# Designing a nanobody against circovirus ORF1

A protein surface that mixes charged side chains with exposed nonpolar ones poses a chemical dilemma. Covering the nonpolar parts pays, but each polar group buried along the way loses its water and needs a new partner. The target here, a truncated circovirus ORF1 protein, offered just such a mixture across helices, strands and loops.

Target sequence: MPSKKSGRSGPQPHKRWVFTLNNPSEDERKKIRELPISLFDYFIVGEEGNEEGRTPHLQGFANFVKKQTFNKVKWYFGARCHIEKAKGTDQQNKEYCSKEGNLLIECGAPYYSFRV

Starting nanobody: QVQLQESGGGLVMTGGSLRLSCAVSGRTSRIALMAWFRQAPGKEREFVSGMHTYLDLTYSADSVKDRFTISRDKTKNTVYLQMNSLKPEDTAVYYCAAARSGFFSGISEEDEYDYWGQGTQVTVSS

The predicted pose of the binder on its target:
């Protein structure tokens, strides 16, 4: 059952996260692009919505090496981002984040799910 | 750049079944969410059933979850709503909707959807 509530992750850390960042500034884009790649087993961020009539945004997926709390993920990606614990496989999220063909960054390799 | 066209509505008896179709044209590879909404006379439009096309996840409103099933035929770019055990309270105009991005957690939120069809009338008689 889907839920739409900010902060729903609570204090429990989680390994895989998705995020969206609307109207990203150049500083916000730079912060994300410059994150240490050693943080991630897999990380991909697409740039979407740049045509007329849409809101520019980043669409991202992170499989962190170590589980991260909600607050730590917000610190990495920016206070303005909307984040959630990821659903779906790493490969499904890669396809989703790359669907418009413009990537800010991609590093590591997606995990194969046991249920792929 | 994405167009949606519903079909399959009509008059059906209580307990009957009906399958709605939503033909999707344009840049279909960029669609993340697909959903059906409905609006009965004098009521606000409400979510019925939806899917995330990349995560292969579906969700249906509690009032229909045991009776309605959303599905997709990727080769025909068509989304379906199979409606079984129909009741008079299912009478409504049914709308197909699509979004190019969005979290699965927001799948039931009307404002997540960018593209809408014109609607197809379903009337369930006793």
């Amino acid at each position: 059952m889907p839920s739409k509530k900010s902060g729903r992750s609570g204090p429990q850390p989680h390994k895989r996260w998705v995020f969206t960042l609307n109207n990203p500034s150049e500083d916000e884009r730079k912060k994300i692009r410059e994150l240490p790649i050693s943080l991630f087993d897999y990380f991909i961020v697409g740039e979407e919505g740049n045509e007329e009539g849409r809101t520019p945004h980043l669409q991202g997926f992170a499989n962190f090496v170590k589980k991260q709390t909600f607050n730590k993920v917000k610190w990495y990606f920016g206070a303005r981002c909307h984040i959630e614990k990821a659903k779906g496989t790493d490969q499904q999220n890669k396809e989703y984040c790359s669907k418009e063909g413009n990537l800010l960054i991609e590093c590591g390799a997606p995990y194969y799910s046991f249920r792929v | 750049q994405v167009q949606l066209q519903e079909s399959g509505g009509g008059l059906v008896m209580t307990g009957g079944s009906l399958r709605l179709s939503c033909a999707v044209s344009g840049r279909t590879s960029r669609i993340a969410l697909m959903a059906w909404f409905r609006q009965a006379p004098g009521k606000e439009r409400e979510f019925v059933s939806g899917m995330h096309t990349y995560l292969d996840l579906t969700y249906s409103a509690d009032s229909v979850k045991d009776r309605f099933t959303i599905s997709r035929d990727k080769t025909k770019n068509t989304v379906y709503l199979q409606m079984n055990s129909l009741k008079p309270e299912d009478t409504a105009v049914y709308y197909c909707a699509a979004a190019r991005s969005g979290f699965f957690s927001g799948i039931s939120e009307e404002d997540e959807y960018d593209y809408w069809g014109q609607g197809t009338q379903v009337t369930v008689s006793s």

All structures and binding effects below, however plausible, were computed rather than measured. Residues are numbered sequentially along each chain, not by an antibody scheme. A script chose the mutations, all in the binder, and each candidate was compared with the parent, the best design up to that point.

1. With Y54I/S101K, the binder was predicted to hold the target far less firmly. Its Y54, in CDR2, had rested against the target's E95, Y96 and K99, while S101 in CDR3 only grazed the surface. Isoleucine lacks the broad ring, and lysine may have brought unwelcome charge near target R54 and K99. The model could not place this candidate reliably, so both explanations are inferences.

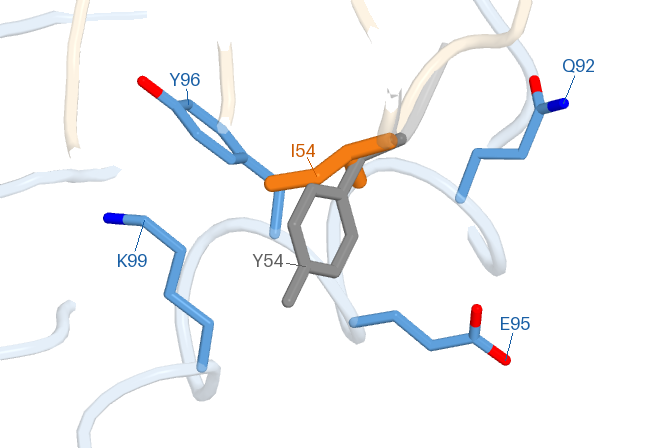
Y54I laid onto the parent's pose near target Q92, E95, Y96 and K99, with the old side chain gray, the new one orange and target residues blue. These views use one predicted model apiece and draw its polar contacts as dashes; the description keeps to bonds found in a majority of the models.

2. The interaction made by the Y54E/F104I variant lost much of its predicted strength, and no dependable pose emerged. Glutamate replaced the binder's ring with a negative charge near target E95. Isoleucine removed another ring, in CDR3, that had leaned on target P2 and K87. Either could have been responsible.

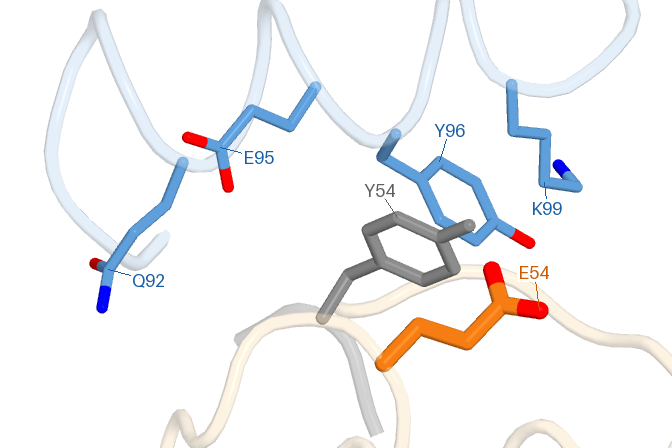
Y54E beside target Q92, E95, Y96 and K99.

3. L55F/E112Q came out about equivalent to the parent in the prediction and was not kept. In CDR2, the larger F55 extended leucine's contact with target Q92 to K87, G88, N93 and Y96. In CDR3, neutral Q112 gave up a salt bridge to target K4, and binder E109 also left that lysine. Gain and loss may have cancelled, or neither mattered much.

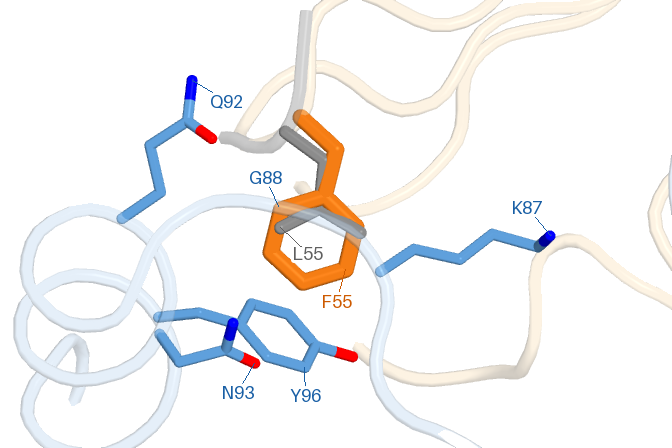
L55F among target K87, G88, Q92, N93 and Y96.

4. S105Y/G106D was a large predicted setback. The binder's S105, in CDR3, had hydrogen-bonded to target E84 and the backbone of S3, while G106 just brushed K4. Tyrosine may have been too bulky for the serine's place, and aspartate may have restricted a flexible turn, but there was no trustworthy complex to inspect.

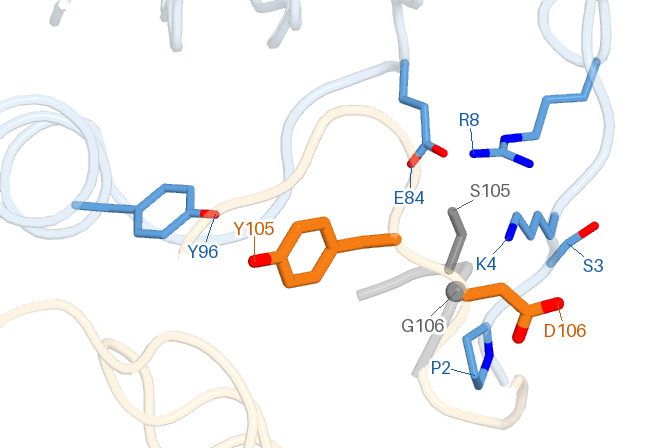
S105Y/G106D overlaid on the parent's pose near target S3, K4 and E84.

5. Once A32Y/D56V/R100K/S105N was made, the binder was expected to grip far more loosely, with no convincing pose. Tyrosine added bulk where CDR1's A32 met target Y96, and valine could not reproduce D56's hydrogen bond to target Q92. The other mutations altered R100, which formed salt bridges with target E51 and E100, and S105, the partner of target E84. No single culprit could be identified.

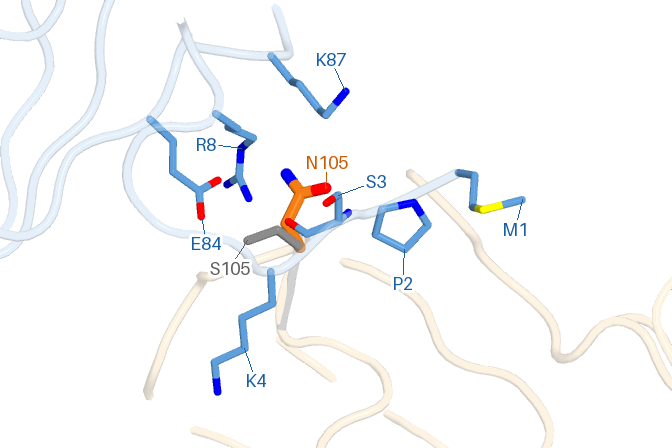
S105N superimposed on the parent's pose near target S3, K4 and E84.

6. For Y54F/D56E, the predicted outcome was a gain of affinity, and this candidate became the parent. The binder's F54 still lay against target E95, Y96 and K99, suggesting that the hydroxyl was dispensable. The longer E56 lost the hydrogen bond to target Q92. Elsewhere, binder L55 reached target K87 and binder S101 hydrogen-bonded to target E48, while several contacts with the target's N-terminus disappeared. The contacts at the mutated positions did not explain the gain.

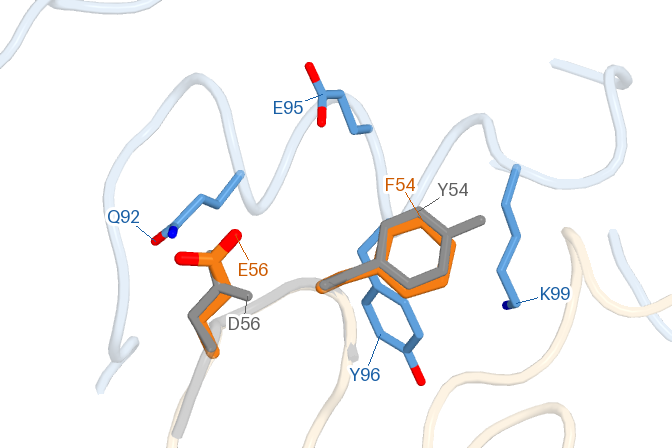
Y54F/D56E beside target Q92, E95, Y96 and K99.

7. With R30Y/S101L, the modelled hold on the target was much weaker, and the binder found no reliable position. In the parent, CDR1's R30 formed a salt bridge with target E51 and touched E100, while S101 hydrogen-bonded to target E48 and H57. Tyrosine removed the charge and leucine the hydroxyl, plausibly leaving polar target groups without partners.

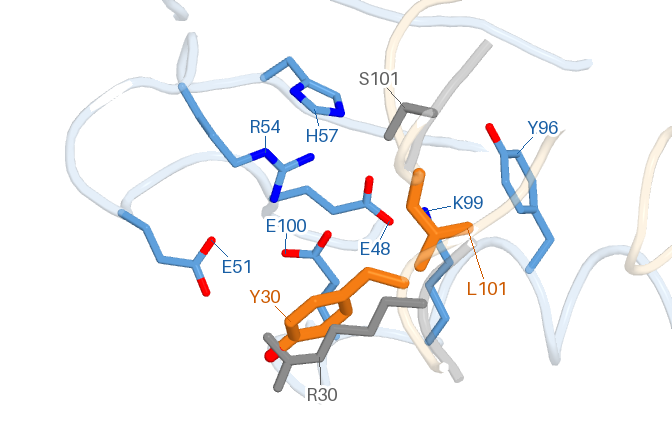
R30Y/S101L laid onto the parent's pose near target E48, E51, H57 and E100.

8. The R100W/S101Y variant gained predicted strength over the parent and replaced it. The binder's W100 gave up arginine's salt bridges to target E51 and E100, but kept the packing on R54 and the backbone hydrogen bond to K99. An indole can lie against arginine without the repulsion of a second positive charge. Binder Y101 traded serine's hydrogen bonds for one to target N22 and packed against T20 and H57. Binder R30 also gained a salt bridge to target E100, though it now sat near the like-charged R54, and binder F103 reached target I83. The credit belonged to the pair of mutations.

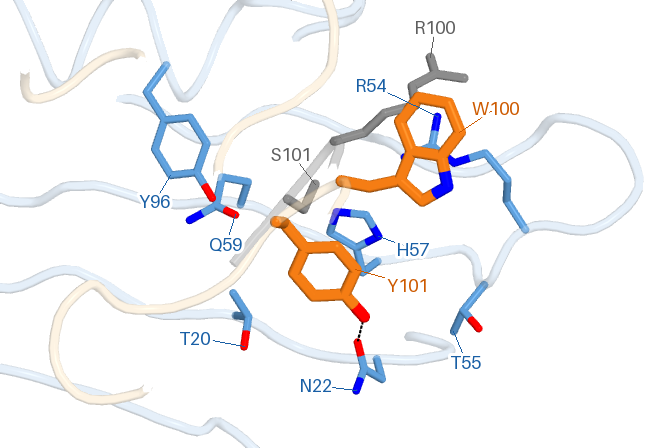
R100W/S101Y with target T20, N22, R54 and H57.

9. R27I/F54Y/E56D/D111E was predicted to be better than the parent and was carried forward. It reversed candidate 6's mutations: binder Y54 kept the same neighbours, and D56 recovered its hydrogen bond to target Q92. In CDR1, I27 surrendered arginine's salt bridge to target E51, while CDR3 position 111 made no lasting contact before or after. The restored bond may have helped, but candidate 6 had improved while losing it, so the contacts gave no clear explanation.

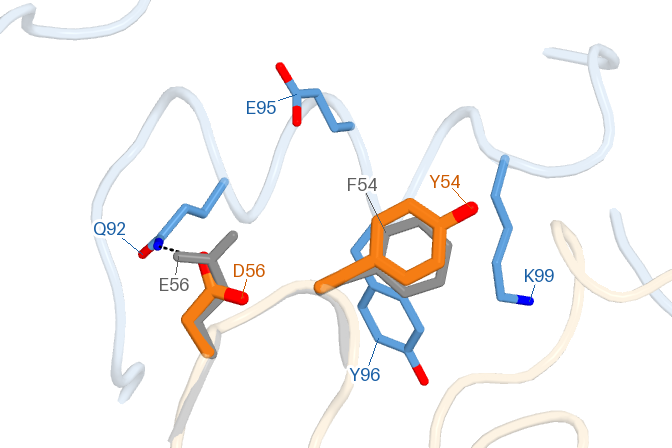
F54Y/E56D beside target Q92, E95, Y96 and K99.

10. A32Y/S105N amounted to a major setback in the prediction, without a credible pose. Both mutations had appeared in candidate 5. Tyrosine may have crowded target Y96, where the binder's small A32 had fitted, and asparagine may have lacked the geometry for serine's hydrogen bond to target E84. Their effects remained unseparated.

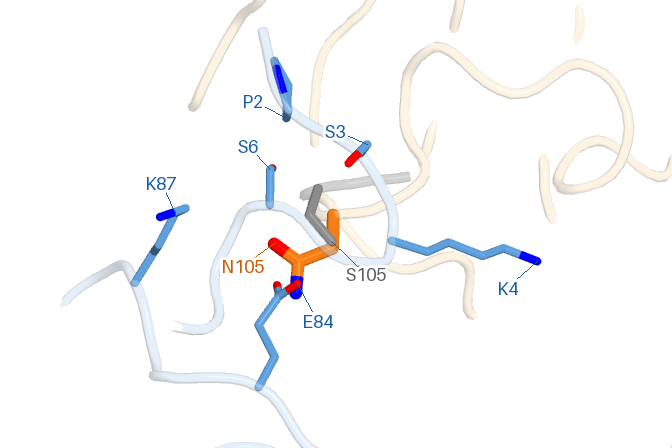
S105N overlaid on the parent's pose near target S3, E84 and K87.

11. Once Y54L/G106R was introduced, the expected grip loosened sharply and the pose became uncertain. Leucine offered nonpolar bulk but no flat face for target E95, Y96 and K99, echoing the earlier non-aromatic replacements. The binder's G106 had no stable target contact, so any harm from arginine may have come through loop shape or added charge.

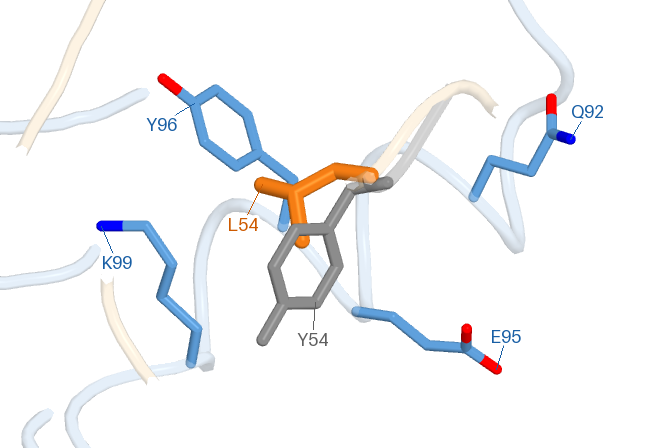
Y54L superimposed on the parent's pose near target E95, Y96 and K99.

12. For R30N/L55I/F103Q/S105G, the prediction was a large loss of affinity, with no settled binding mode. The binder's F103 had covered target V18, F19, H82, I83 and E84, a strand surface probably ill suited to polar glutamine. The candidate also removed R30's salt bridges to target E51 and E100, reshaped L55 against target Q92, and deleted the hydroxyl that bonded to target E84. Any of these could have contributed.

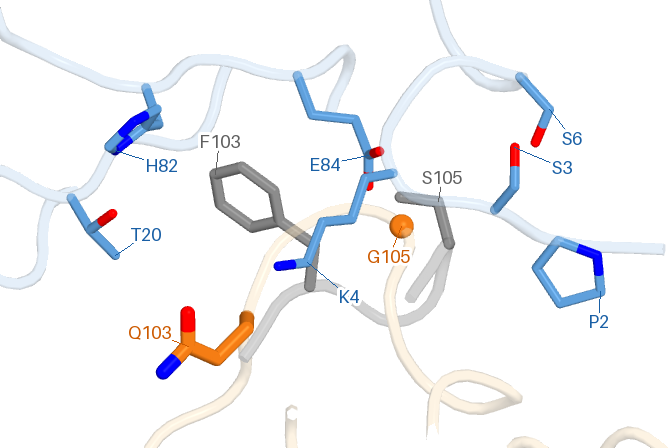
F103Q/S105G laid onto the parent's pose near target T20, H82 and E84.

13. With A32Y/H52W, the binder held the target far less firmly in the model and could not be placed with confidence. Its A32 and CDR2's H52 had both nestled against target Y96, so enlarging them together probably overfilled that space. Every candidate carrying A32Y had fared badly, though it was never tried alone.

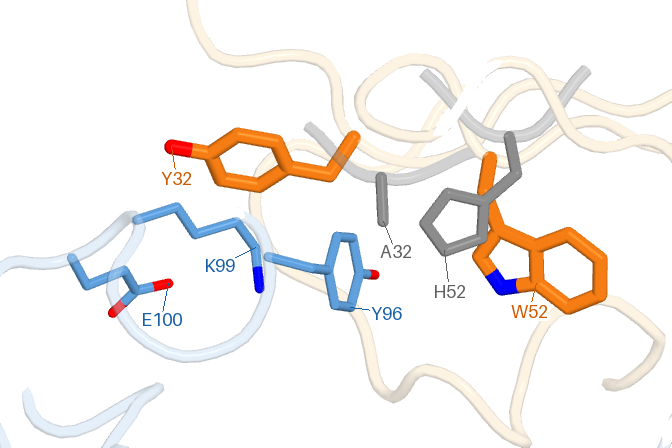
A32Y/H52W overlaid on the parent's pose near target Y96, K99 and E100.

14. The L57Y/Y101L variant lost a great deal of predicted strength and gave no reliable pose. In CDR2, tyrosine enlarged a side chain that had rested on target K87. At binder position 101, leucine could supply neither the ring against target T20 and H57 nor the hydrogen bond to N22. As in candidate 7, a purely nonpolar residue may have suited this polar spot poorly.

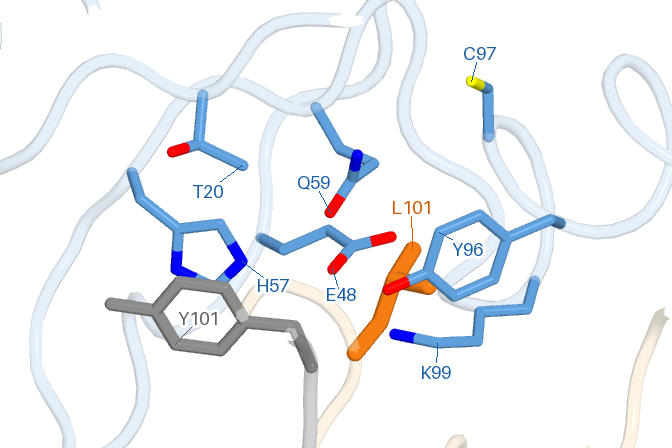
Y101L superimposed on the parent's pose near target T20, E48, H57 and Q59.

15. Y54F/Y101S was computed to be far worse than the parent, although it did yield a pose. The binder's F54 preserved tyrosine's contacts, and F103 picked up target T20. Its S101, however, lost the packing on target T20 and H57 and the bond to N22, and only skimmed E48, H57 and their neighbours. Since Y54F had been tolerated in candidate 6, Y101S was the likelier cause. Serine had served beside binder R100, so it may be a poorer companion for W100.

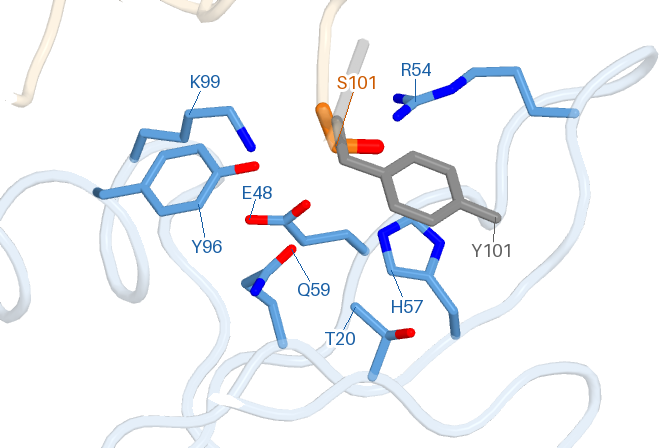
Y101S near target T20, E48, H57 and Q59.

The best design was candidate 9, which differed from the start by R27I/R100W/S101Y/D111E. It was predicted to bind far better than the starting nanobody, with a confidently modelled interface.

Final sequence: QVQLQESGGGLVMTGGSLRLSCAVSGITSRIALMAWFRQAPGKEREFVSGMHTYLDLTYSADSVKDRFTISRDKTKNTVYLQMNSLKPEDTAVYYCAAAWYGFFSGISEEEEYDYWGQGTQVTVSS

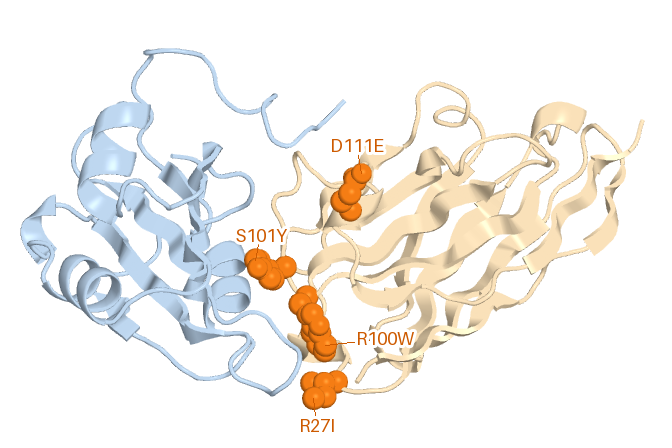
The whole final complex, with the target pale blue, the binder pale orange and side chains that differ from the start shown as orange spheres.

## What the predictions favor

Mutations always came in groups, so each positional preference is an inference. In CDR3, the predictions favor a run of aromatic residues: W100 against target R54, Y101 on target T20 and H57 with a hydrogen bond to N22, F103 over the strands around target V18 and H82, and F104 on target K87. Within that run, G102 makes a backbone hydrogen bond to target Y96, and just beyond it the small S105 bonds to target E84.

Along the target's helix, they favor tyrosine or phenylalanine at binder position 54, with A32 and H52 left at their original size beside target Y96. Binder L55 and D56 meet target Q92, though phenylalanine and glutamate, respectively, were tolerated. Binder L57 rests on target K87, and R30 supplies positive charge for target E51 and E100.

The predictions argue against non-aromatic residues at binder positions 54, 103 and 104, extra bulk at 32 and 52, leucine or lysine at 101, serine there beside W100, and replacing S105 or G106. Salt bridges were not all essential: the design improved in the model while giving up those made by binder R27 and R100.